# Side-chain substitutions in a minibinder for a lipocalin-like protein

The target was a lipocalin-like domain-containing protein from Bacteroidota.

Target sequence: MKLKVFFSCLVLVFLSFKSWSQESFPASWEGNYKGDLEIYGVDSIAMRVTMILNIKKKSDSIFKWKITYNFKGKVDVRDYILKLIDAKNGHYTIDEKNTIVIDSYFRANILTSFFEVQDSFIVSTYSRKGNSIIFEIISANGKKRTSSGNKLFEGETIPKVNSYLVNGRQKAVLIKQ

Starting binder sequence: MSFKEQAHATVRKEIRENPEDYQGITEEDIEQAYNNMYAILGADEDKKDLPAEMMIDYLRHRAKEKRAAAAQ

Backbone model:
Amino acid sequence: MKLKVFFSCLVLVFLSFKSWSQESFPASWEGNYKGDLEIYGVDSIAMRVTMILNIKKKSDSIFKWKITYNFKGKVDVRDYILKLIDAKNGHYTIDEKNTIVIDSYFRANILTSFFEVQDSFIVSTYSRKGNSIIFEIISANGKKRTSSGNKLFEGETIPKVNSYLVNGRQKAVLIKQ
Amino acid sequence: MSFKEQAHATVRKEIRENPEDYQGITEEDIEQAYNNMYAILGADEDKKDLPAEMMIDYLRHRAKEKRAAAAQ
Repeated sequence: MKLKVFFSCLVLVFLSFKSWSQESFPASWEGNYKGDLEIYGVDSIAMRVTMILNIKKKSDSIFKWKITYNFKGKVDVRDYILKLIDAKNGHYTIDEKNTIVIDSYFRANILTSFFEVQDSFIVSTYSRKGNSIIFEIISANGKKRTSSGNKLFEGETIPKVNSYLVNGRQKAVLIKQ
Repeated sequence: MSFKEQAHATVRKEIRENPEDYQGITEEDIEQAYNNMYAILGADEDKKDLPAEMMIDYLRHRAKEKRAAAAQ
């Protein structure tokens, strides 16, 4: 008697949670977003490039992730695919459709990629903020590092730590169109 | 010549031909200009002059920043 009532209450709570389902990433991010990509110098913004991001569902696991840059009237289109790999771990890939596939991780409403190409370390993030997506790039020179640690300190082995020259920062606030 | 070498060659030619516009520009500045461009365009050889144009735009701004800082 008591077990049946408890089990019925548990089932009702479960059904209530299903009725509250909302669109989640990536579906909740579908749309067209536009803004200026700002490329920073040391003391000011060095240049602006028009950036458009188009996100569209193709299937449950595949989304169009199209980036259009316009620099002084010259247009460059990156027709990428966002692919779900493992929803439990927030794991996606960005397929650049030129043999490059970049792992991306969704955590705290931020899609983050960290990758290395031609001596550059690059971190890119897409963050949802209200009606906007904030896109950011940080780049570092993989050949310009300092090292510290790798020593005993107060009886403890301190591991080696490498620190890198961060030489690039870019940001765009992409407003839903 | 590699994509990176081609972009750098065009930029260095511009600096050599217009030295007053690039006073204070270092090799580090040129590498930063390349990395900024690459993060947007990648190694896209089909964009012929666009990579160097982006790098040049950045470097002209950097030279301006350095001149403003020196005048303080």

Binding was never measured; all structures and outcomes described here were computed predictions.

## Helix 3 beside the target's Ser44

The first trial changed binder His61 to Gly. In helix 3, the histidine had hydrogen-bonded to target Ser44 and rested against Ala46. The predicted result was a large improvement, and the substitution was kept. Gly61 only grazed target Ala46, but binder Tyr58 gained packing against target Ile39 and Met47. Glycine usually destabilizes a helix, so the benefit probably came from removing bulk that had kept the tyrosine from settling.

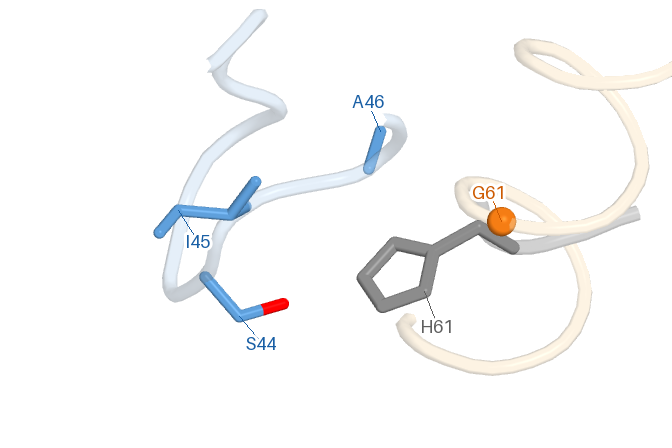
Binder His61 (gray) to Gly (orange), with target Ser44, Ile45 and Ala46 in blue. The close-ups each come from a single predicted structure, whose polar contacts are dashed; a bond that most other predictions lack is treated as absent in the text.

## Helix 2 along the target's strands

The second trial changed binder Tyr34 to Thr, replacing a hydrogen-bond partner of target Gln118. Predicted binding was on par with that of the best design so far, and Tyr34 stayed. Threonine made no lasting contact with the target, while binder Gln32 gained a bond to the backbone of target Gly168. The tyrosine's bond was apparently dispensable or readily offset.

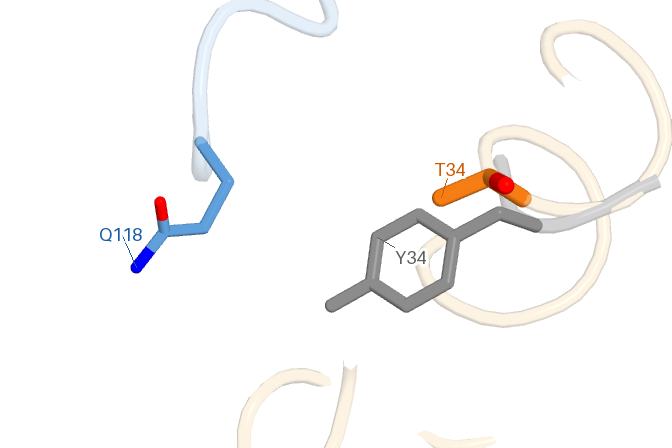
Binder Tyr34 to Thr, beside target Gln118.

Next came binder Gln32 to Tyr. The glutamine had lain against target Asn167, hydrogen-bonding to its side chain and backbone. The substitution appeared detrimental to modelled binding and was dropped. Tyrosine packed against target Asn167 and Gly168 and bonded to the backbone of Tyr40, but binder Tyr34 and Tyr38 both lost contact with target Gln118. Accommodating the ring may have displaced the rest of the helix.

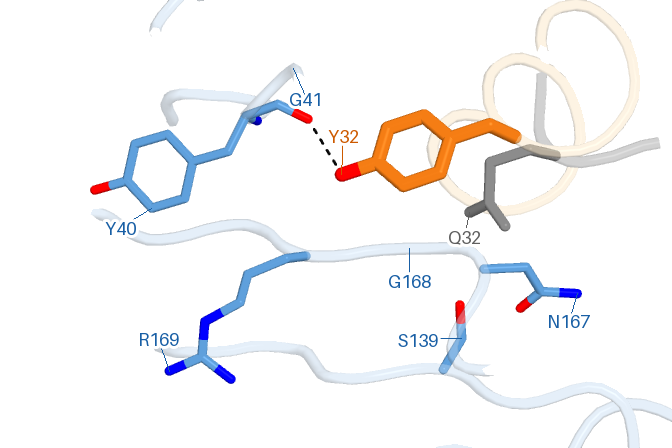
Binder Gln32 to Tyr, near target Tyr40, Asn167 and Gly168.

The fourth trial changed binder Leu41 to Ile. Leucine had touched target Asp76, with its backbone hydrogen-bonded to Arg78. The variant was predicted to preserve affinity and was not adopted. Isoleucine made the same contacts, suggesting that side-chain branching mattered little here.

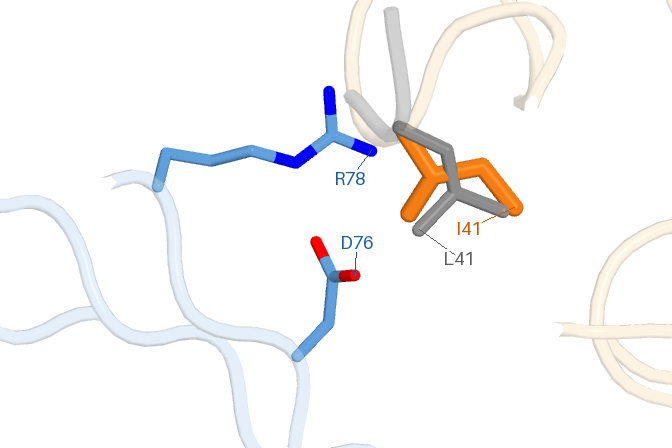
Binder Leu41 to Ile, with target Asp76 and Arg78.

The fifth trial changed binder Glu31 to Ala, where the glutamate had hydrogen-bonded to target Asn141. The prediction amounted to a neutral change, so Glu31 remained. Alanine had no persistent partner, and the salt bridge from binder Glu28 to target Lys144 also disappeared. Either these polar contacts contributed little, or gains elsewhere, such as binder Met54 meeting target Val49, balanced their loss.

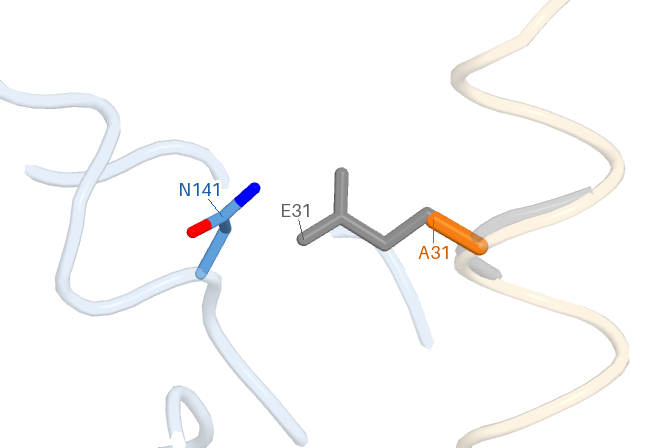
Binder Glu31 to Ala, beside target Asn141.

The sixth trial changed binder Gln32 to Ala, again replacing the amide that bonded to target Asn167. Computed binding was better than that of the best design so far, and Ala32 was carried forward with Gly61. Alanine still touched target Asn167. Binder Asn35 now hydrogen-bonded to that residue, and binder Asn36 to the target backbone at Asn167 and Arg169. The small side chain probably let its neighbors approach and make bonds of their own.

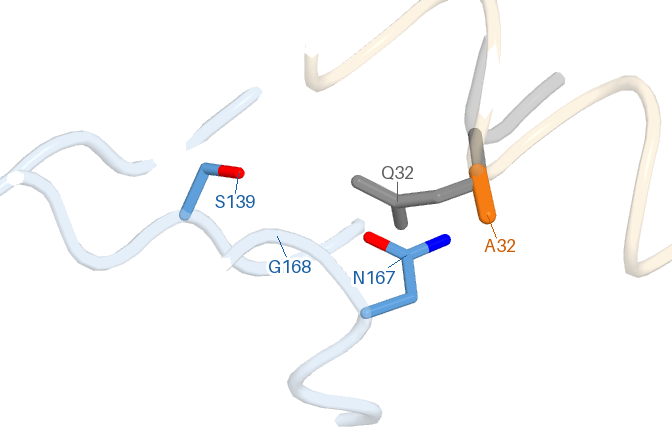
Binder Gln32 to Ala, with target Ser139, Asn167 and Gly168.

## Acidic side chains of helix 3

The seventh trial changed binder Asp57 to Tyr. Aspartate had formed a salt bridge with target Lys72 while lying against Met47 and Phe71. The substitution appeared harmful to predicted binding and was set aside. Tyrosine kept the packing but not the salt bridge, and binder Asn36 lost its bond to the backbone of target Arg169. The ring found no new partners, so it probably offered nothing to replace the charge pair.

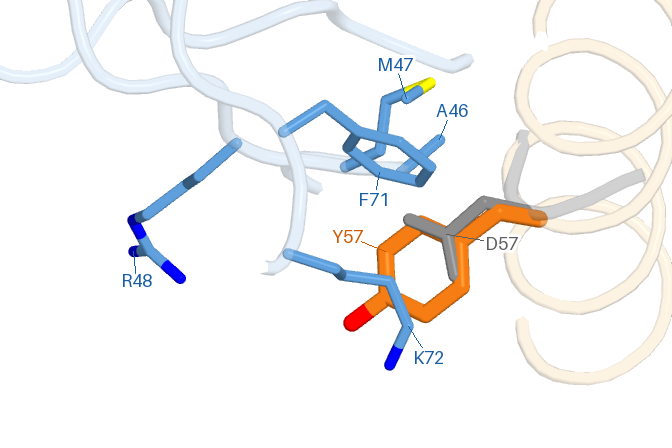
Binder Asp57 to Tyr, near target Met47, Phe71 and Lys72.

Binder Glu65 to His followed. The glutamate had nestled against a target loop, hydrogen-bonding to the backbone of Val42, Asp43 and Ser44 and to the Ser44 side chain. The variant was computed to lower affinity, and Glu65 was retained. Histidine bonded to target Asp43, and binder Arg62 gained a salt bridge to the same residue, but the bonds to the loop backbone were gone. A carboxylate can accept hydrogen bonds from several backbone amides at once, which likely outweighed its repulsion from target Asp43.

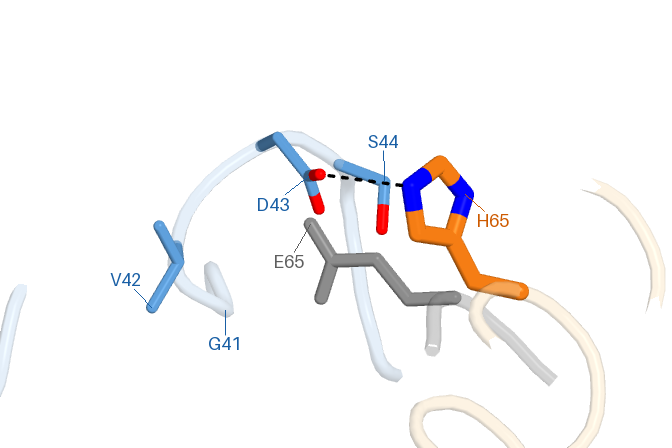
Binder Glu65 to His, with target Gly41, Val42, Asp43 and Ser44.

## Helix 2 beside the target's Val117 and Asn167

The ninth trial changed binder Tyr38 to Leu. The ring had leaned on target Val117 and Gln118. The modelled outcome was an improvement, and Leu38 joined Ala32 and Gly61. Leucine touched only target Val117, while binder Met54 gained contact with target Val49 and binder Asn35 lost its bond to target Ser120. A compact aliphatic side chain may have fitted the valine better, although the contacts alone did not explain the gain.

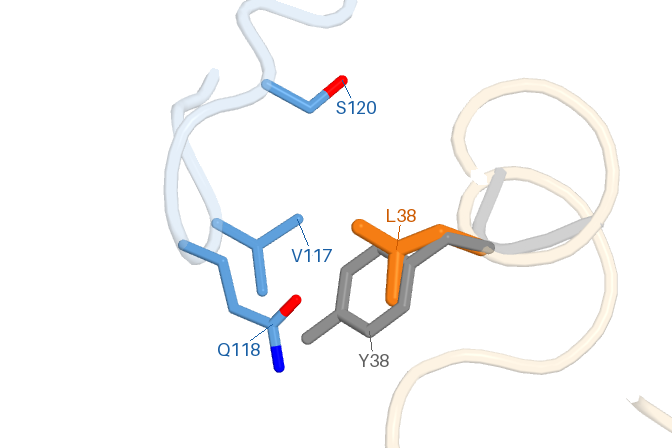
Binder Tyr38 to Leu, near target Val117, Gln118 and Ser120.

The tenth trial changed binder Ala32 to His, where the methyl group had rested on target Asn167. Predicted binding was far worse than that of the best design so far, so Ala32 stayed. Histidine also touched target Asn167, but binder Asn35 and Asn36 lost their hydrogen bonds to that residue, and binder Tyr58 lost its bond to the backbone of target Tyr40. Together with the glutamine and tyrosine results, this suggested that larger residues at position 32 held the binder away from its partners.

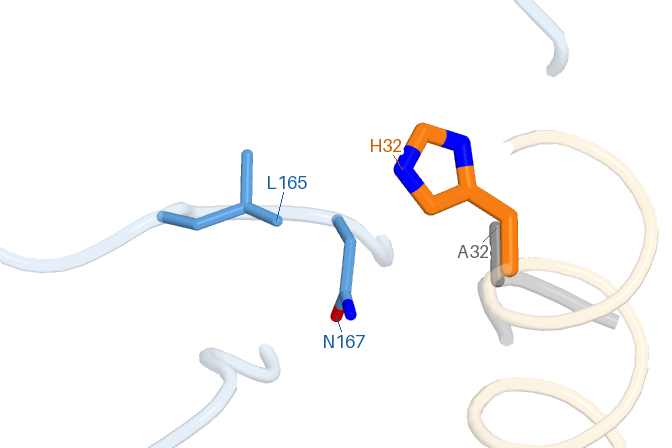
Binder Ala32 to His, with target Leu165 and Asn167.

## Salt bridges to the target's Asp76 and Lys74

The eleventh trial changed binder Lys47 to Met, in the loop between helices 2 and 3. Lysine had paired with target Asp76 while sitting near the like charge of Arg78. The substitution appeared inconsequential for computed binding and was not kept. Methionine merely brushed both target residues. Losing an attraction and a repulsion together may have left the balance unchanged.

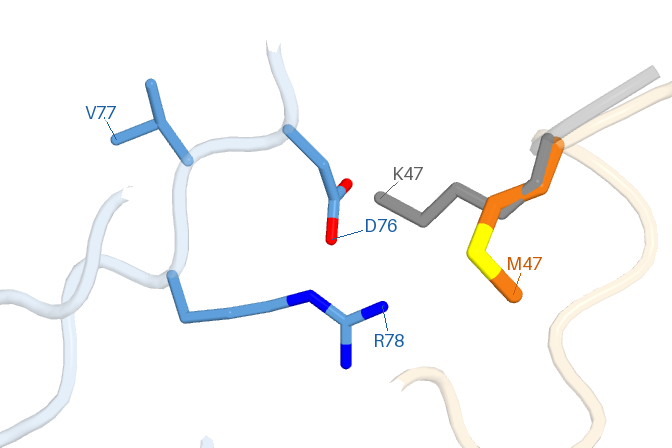
Binder Lys47 to Met, beside target Asp76, Val77 and Arg78.

In helix 3, the next trial changed binder Glu53 to Leu, replacing a side chain that both packed and formed a salt bridge with target Lys74. The variant was predicted to have similar affinity, and Glu53 remained. Leucine kept the packing, and binder Leu38 gained contact with target Gln118. Nonpolar contact with the lysine's hydrocarbon stem may have served about as well as the charge pair.

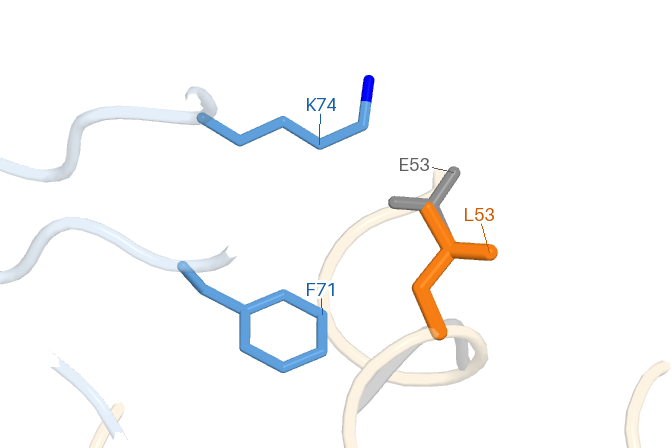
Binder Glu53 to Leu, with target Phe71 and Lys74.

## Helix 1 and the asparagines of helix 2

The thirteenth trial changed binder Thr10 to Val, at a helix 1 position with no consistent target contact. In the prediction this was a neutral change, and Thr10 was left in place. The similarly sized valine did not engage the target either, which presumably explained the result.

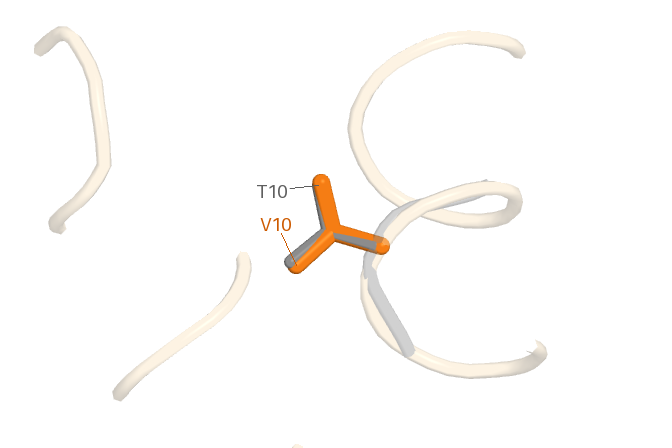
Binder Thr10 to Val, with no target residue near enough to draw.

In helix 2, binder Asn36 to Asp came next. Asparagine had packed against target Ile39 and hydrogen-bonded to Gln170 and the backbone of Asn167. Modelled binding was weaker than that of the best design so far, and the substitution was rejected. Aspartate kept the packing and a bond from its own backbone to target Gln170, but lost the side-chain bonds. The site probably needed a hydrogen-bond donor, which an amide supplies and a carboxylate lacks.

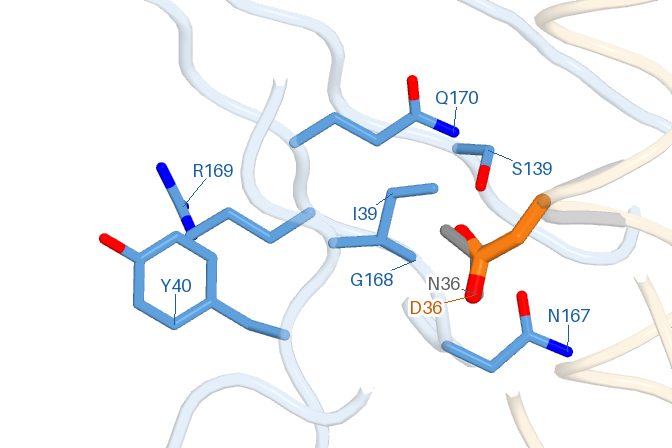
Binder Asn36 to Asp, near target Ile39, Asn167 and Gln170.

The fifteenth trial changed binder Asn35 to Phe. The asparagine had touched and hydrogen-bonded to target Asn167. The substitution appeared to make little difference to predicted binding, so Asn35 stayed. Phenylalanine spread across target Ser120, Ala140, Asn141 and Asn167, and binder Glu31 gained a salt bridge to target Lys144. These contacts may have compensated for the missing hydrogen bond.

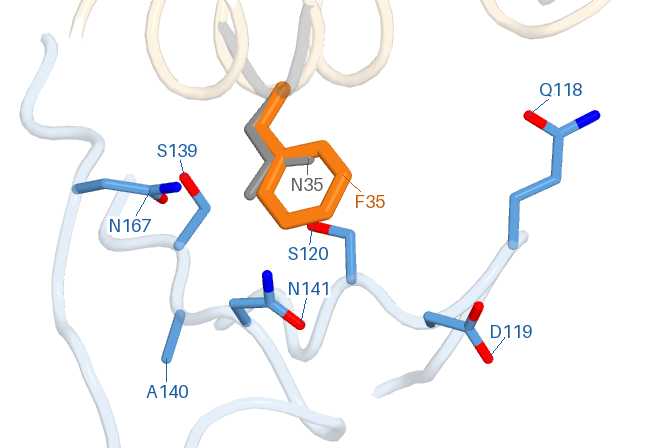
Binder Asn35 to Phe, with target Ser120, Ala140, Asn141 and Asn167.

## The whole interface

The best design overall combined Gln32 to Ala, Tyr38 to Leu and His61 to Gly, and was predicted to bind far better than the starting binder.

Final binder sequence: MSFKEQAHATVRKEIRENPEDYQGITEEDIEAAYNNMLAILGADEDKKDLPAEMMIDYLRGRAKEKRAAAAQ

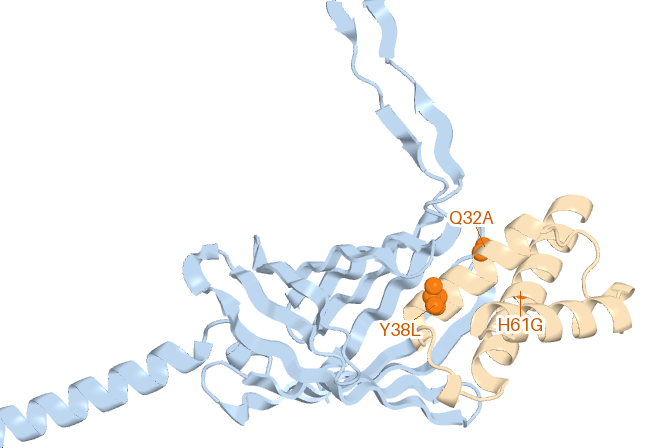
The final complex, with the target pale blue, the binder pale orange and the side chains that differ from the start as orange spheres.

In this model, binder Ile40 lay against target Leu37, Ile39 and Tyr69, while binder Leu50, Met54 and Tyr58 together covered a patch including target Met47, Val49 and Phe71. These hydrophobic residues were never varied, so their importance was inferred from contacts alone.

Around them, the predictions favored small residues at binder positions 32 and 61, and leucine over tyrosine at 38. They also favored an amide at binder position 36 for target Asn167 and Gln170, a carboxylate at 57 for target Lys72, and another at 65 for the target backbone from Val42 to Ser44. Binder positions 10, 31, 34, 35, 41, 47 and 53 each tolerated the one alternative tried. The predictions argued against bulk at 32 or 61, removing the donor at 36, and trading the acids at 57 or 65 for aromatic rings.